# Antibody Fv variants against Carrier domain-containing protein

Target, Carrier domain-containing protein: MERNEVLEQLQGIFRSVLNEPELQLNFDMSTNDIDNWDSITNMTIISEIESRYGIHFKMRDIIKSKNVGDMCDVIIRNS

Starting Fv: VH: QVQLVQSGAEVKKPGASVKVSCKAFGYDFTTQTLHWVRQAPGQGLEWVGWIRPKRGKTNYAQKFQGRVTMTRDTSISTAYMELSRLRSDDTAVYYCARGFFYYFSGLIWGQGTMVTVSS VL: DIQMTQSPSSVSASVGDRVTIACRASESIFYFPNWYQQRPGKAPQLLIMAEDILHSGVPSRFSGSGSGTDFTLTINSLQPEDFATYYCQQISTSAVTFGGGTKLEIK

Every structure and outcome here is a computed prediction, and none comes from measurement.

## CDR-L1 and the heavy-chain loops

LC Tyr31Lys (LC is the light chain, HC the heavy, each numbered sequentially) is a predicted loss against the starting Fv, which remains the template, the best design so far. The tyrosine lies against target Ser39, Met43 and Met59 and hydrogen-bonds to Asn42. The variant cannot be placed reliably, perhaps because a flexible, charged side chain suits this methionine-rich patch poorly.

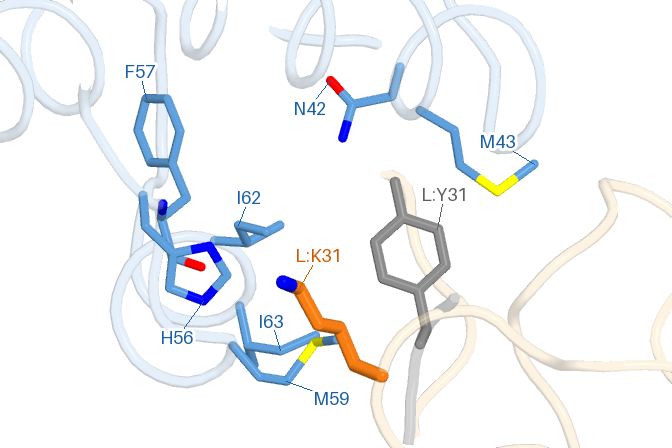
LC Tyr31Lys overlaid on the template's pose, with the old side chain gray, the new one orange and target residues, including Asn42, Met43 and Met59, blue. Each close-up shows one of several predicted models, with close polar atoms joined by dashes; the text follows the consensus of the predictions, so the two can differ.

HC Lys54Asn + HC Tyr102Ala + LC Phe30Tyr also gives a predicted loss. In the template, HC Lys54 forms a salt bridge with target Asp33, HC Tyr102 rests on target Thr31, Trp37 and Ser65, and LC Phe30 meets target Met43 and Ile62. The variant's binding mode is uncertain, and no single edit can be blamed.

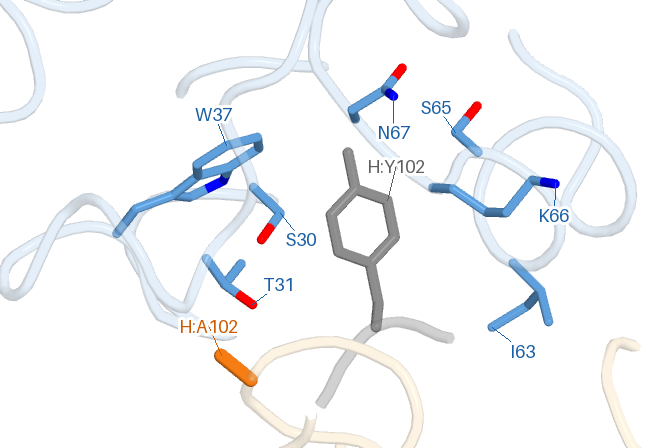
HC Tyr102Ala overlaid on the template's pose, near target Thr31, Trp37 and Ser65.

With LC Tyr31Phe, the result is a predicted loss. Phenylalanine retains the ring but lacks the hydroxyl that bonds to target Asn42. This suggests that the hydrogen bond matters, although the modelled complex is too uncertain to confirm it.

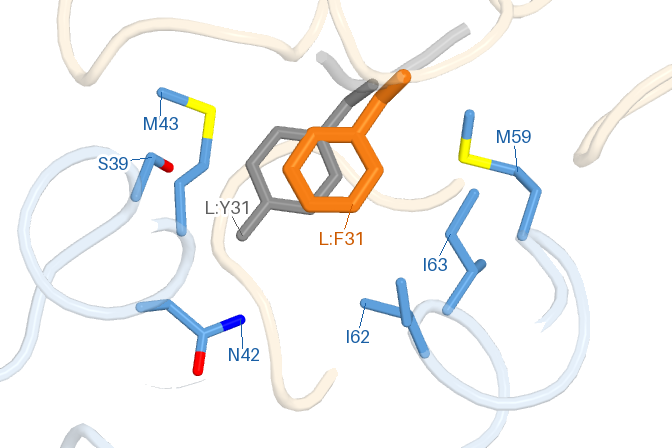
LC Tyr31Phe with target Ser39, Asn42, Met43 and Met59.

## CDR-H3 and the surrounding contacts

HC Phe104Leu leaves the prediction about level, so the template stands. The ring touches target Ser39, whereas leucine finds no stable partner. New contacts may compensate: LC Tyr31 bonds to the target's Ser39 backbone, and LC Ala50 meets target Met59.

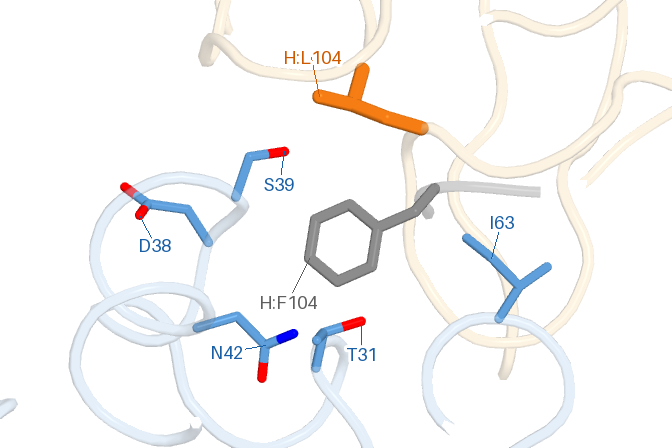
HC Phe104Leu near target Thr31, Ser39 and Asn42.

The framework edit LC Met49Leu makes little predicted difference and is not kept. Either hydrophobic side chain covers target Ile63. Target Ser39 loses its contact with HC Phe104 and its hydrogen bond to the LC Thr93 backbone, at no evident cost.

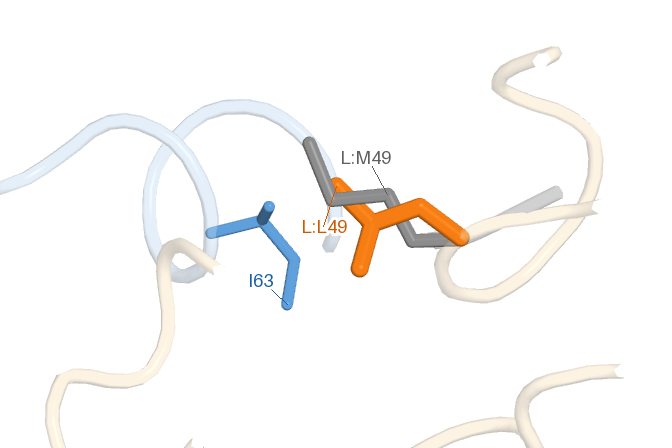
LC Met49Leu beside target Ile63.

HC Thr33His is predicted to be roughly neutral, and the template keeps threonine. That residue only grazes target Asn32, while histidine hydrogen-bonds to target Thr31. LC Ala50 also reaches target Met59, but HC Phe104 leaves target Ser39, so the changes may cancel.

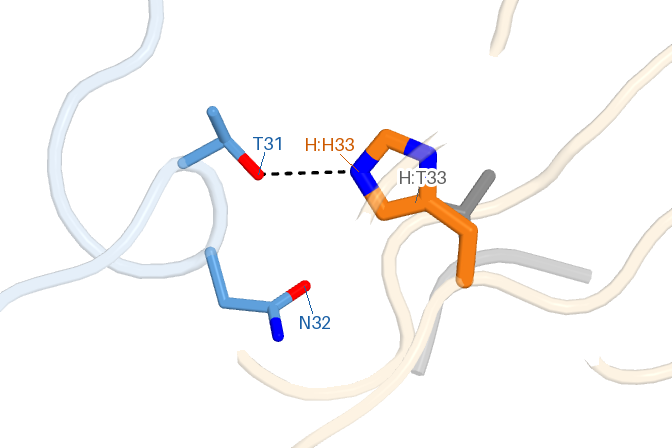
HC Thr33His with target Thr31 and Asn32.

HC Tyr102Asn brings a large predicted gain, and this variant becomes the template. In place of the ring's packing, asparagine hydrogen-bonds to the backbone of target Ile63 and Ser65, where a helix gives way to a loop. A short amide plausibly suits the backbone groups exposed there. HC Tyr103, LC Tyr31 and LC Ala50 add contacts with target Thr31, Ser39 and Met59 respectively, while LC Thr93 loses its backbone bond.

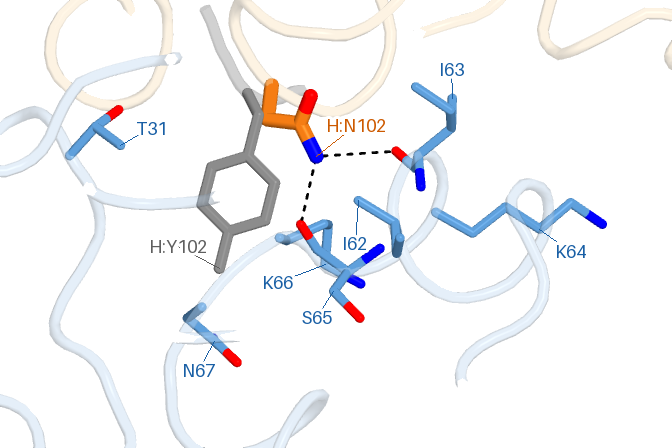
HC Tyr102Asn near target Thr31, Ile63 and Ser65.

A large predicted loss follows from HC Thr33Tyr. The side chain goes from brushing target Asn32 to brushing Asp38, and its bulk seems to displace its neighbours. The backbone bond to target Asn32 shifts from HC Thr31 to HC Thr30, HC Arg52 loses its packing against target Thr31, and HC Tyr103 leaves target Asp38.

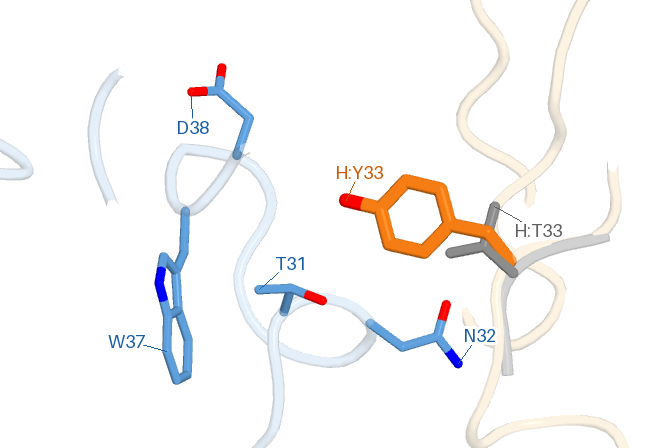
HC Thr33Tyr with target Thr31, Asn32, Trp37 and Asp38.

## The light chain and the target's helices

On the current template, LC Tyr31Lys produces a large predicted loss. It removes a tyrosine that sits against target Ser39 and Met43 and bonds to Asn42 and the Ser39 backbone. Again no dependable arrangement emerges, suggesting that HC Asn102 cannot make up for this anchor.

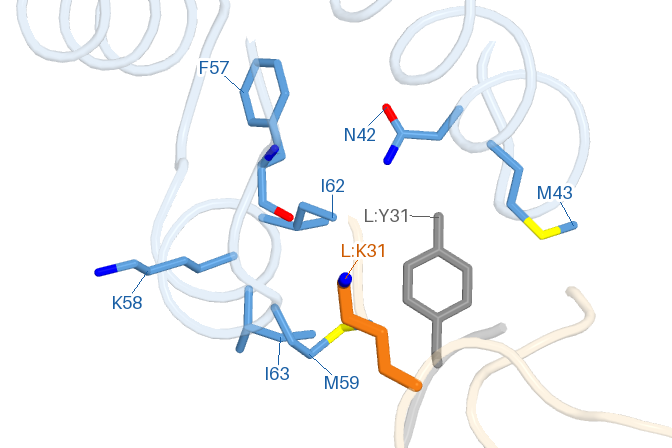
LC Tyr31Lys overlaid on the template's pose, near target Asn42, Met43 and Met59.

HC Phe101Met + LC Phe32Lys + LC Ile91Thr comes out as a predicted loss. HC Met101 preserves the contact with target Lys64, and LC Thr91 the backbone bond to target Ser39. LC Lys32, however, hardly reaches target Met59, which the phenylalanine covers, and LC Asp52 loses its salt bridge to target Arg60. Lysine beside a hydrophobic residue and a positive one is a plausible cause, but it is not tested alone.

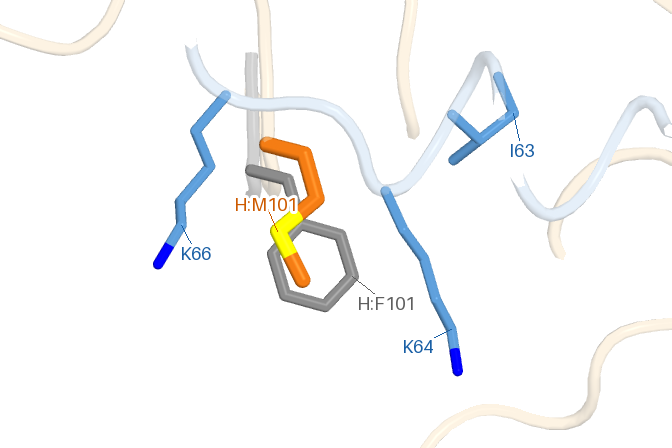
HC Phe101Met beside target Ile63, Lys64 and Lys66.

For LC Ile53Asp, a loss is predicted. Isoleucine lies along target Arg60 and Lys64, and aspartate trades that packing for a salt bridge to Arg60. Meanwhile LC Asp52 loses its own bridge to that arginine, and HC Tyr103 loses a hydrogen bond to target Ser39. The new charge pair appears merely to replace the old.

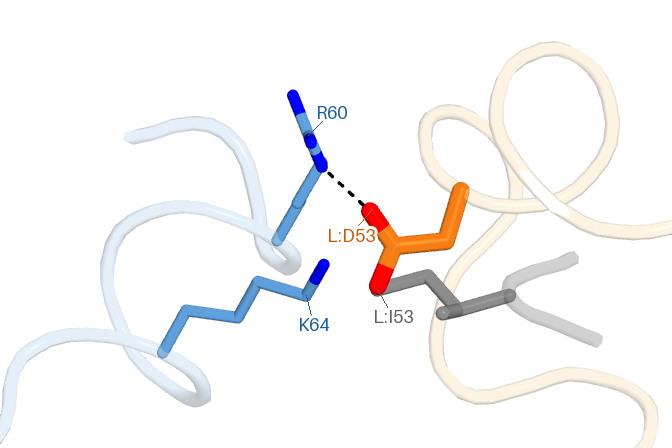
LC Ile53Asp with target Arg60 and Lys64.

## Around target Thr31 to Ser39

HC Gln32Ala + HC Arg55Asn + HC Asn102Tyr leads to a large predicted loss. HC residue 32 stays marginal, while HC residue 55 exchanges its salt bridge with target Asp35 for a hydrogen bond and leaves Asp33. HC Tyr102 returns to target Thr31 and Trp37, giving up the backbone bonds to Ile63 and Ser65. Given the earlier single edit, this reversal probably contributes.

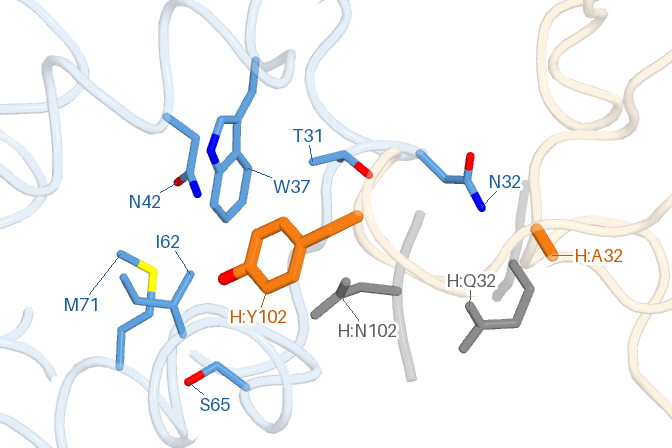
HC Asn102Tyr and HC Gln32Ala near target Thr31, Asn32, Trp37 and Ser65.

The prediction for HC Tyr103Glu + LC Phe30Arg + LC Tyr31Lys is likewise a large loss. HC Glu103 holds target Thr31 but releases Asp38 and Ser39. LC Arg30 keeps target Met43 and pairs with Glu50, but leaves Met59 and Ile62. LC Lys31 lies on both methionines without the tyrosine's hydrogen bonds. The new salt bridge apparently cannot offset all this, though each edit's share is unknown.

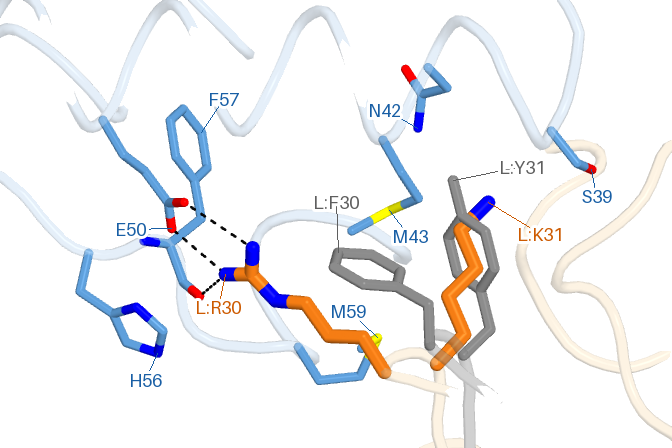
LC Tyr31Lys and LC Phe30Arg with target Asn42, Met43, Glu50 and Met59.

HC Tyr103Leu + LC Phe32Val + LC Thr93Ser yields a predicted gain, and all three edits enter the template. HC Leu103 still fits against target Thr31 and Asp38, without the tyrosine's contacts with Ser39. LC Val32 retains target Met59, LC Ser93 remains peripheral, and HC Ser105 now bonds to the target's Ile63 backbone. Smaller side chains may let the loops settle better, but the credit cannot be divided.

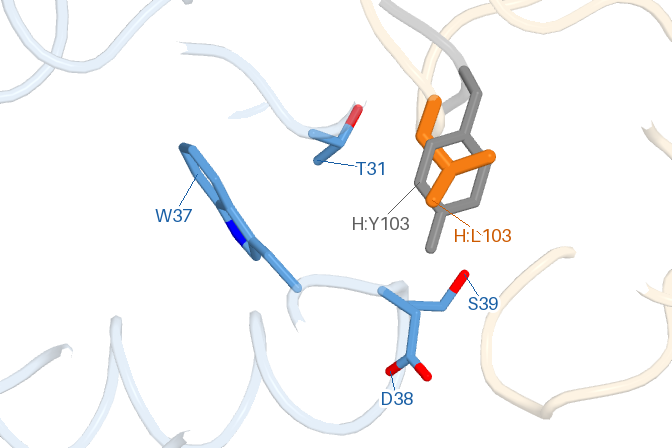
HC Tyr103Leu near target Thr31, Asp38 and Ser39.

HC Arg52Lys adds a further predicted gain and is carried forward. Both side chains touch target Thr31 and hydrogen-bond to the backbone of Thr31, Ile34, Asp35 and Trp37, whose carbonyls should suit a positive group. The HC Ser105 bond disappears, so the contacts do not explain the gain.

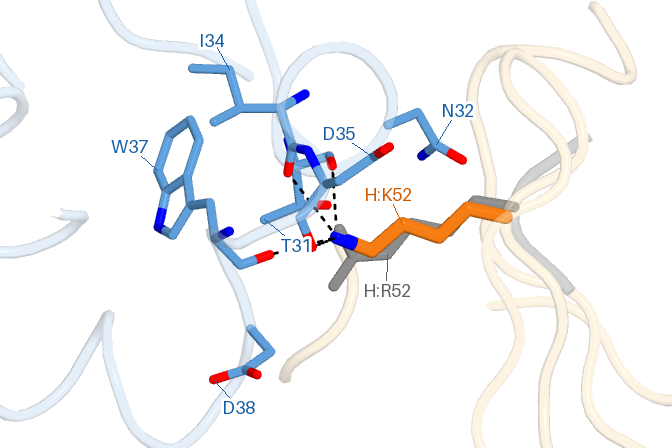
HC Arg52Lys among target Thr31, Ile34, Asp35 and Trp37.

## The whole interface

The best design overall carries HC Arg52Lys + HC Tyr102Asn + HC Tyr103Leu + LC Phe32Val + LC Thr93Ser. It shows a large predicted gain over the start, with a confidently modelled interface.

Final Fv: VH: QVQLVQSGAEVKKPGASVKVSCKAFGYDFTTQTLHWVRQAPGQGLEWVGWIKPKRGKTNYAQKFQGRVTMTRDTSISTAYMELSRLRSDDTAVYYCARGFFNLFSGLIWGQGTMVTVSS VL: DIQMTQSPSSVSASVGDRVTIACRASESIFYVPNWYQQRPGKAPQLLIMAEDILHSGVPSRFSGSGSGTDFTLTINSLQPEDFATYYCQQISSSAVTFGGGTKLEIK

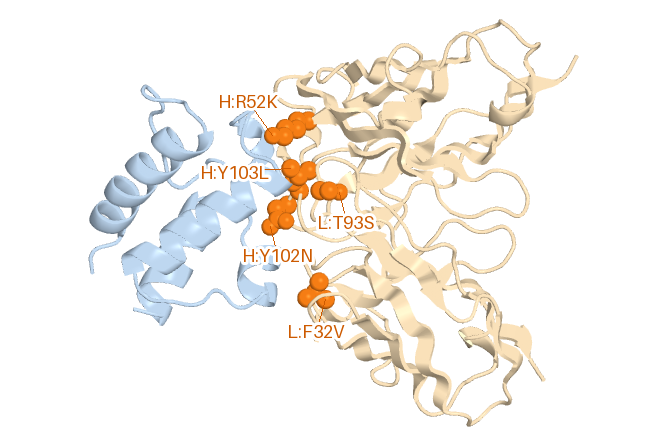
The final complex, target pale blue and binder pale orange, with side chains that differ from the start as orange spheres.

The predictions favor a heavy chain that bonds to the target's backbone: asparagine rather than tyrosine at HC 102, facing target Ile62, Ile63 and Ser65, and lysine at HC 52, facing the stretch from target Thr31 to Trp37. The best design also keeps positive HC Lys54 and Arg55 opposite target Asp33 and Asp35, with leucine at HC 103.

On the light chain, they favor tyrosine at LC 31, combining packing against target Met43 with a hydrogen bond to Asn42. Hydrophobic residues at LC 30, 32, 49 and 53 cover the target's helices, and LC Asp52 pairs with target Arg60. They argue against tyrosine at HC 33, lysine or phenylalanine at LC 31, and aspartate at LC 53. Charges at LC 30, LC 32 and HC 103 also look unfavorable, though that evidence comes only from combined edits.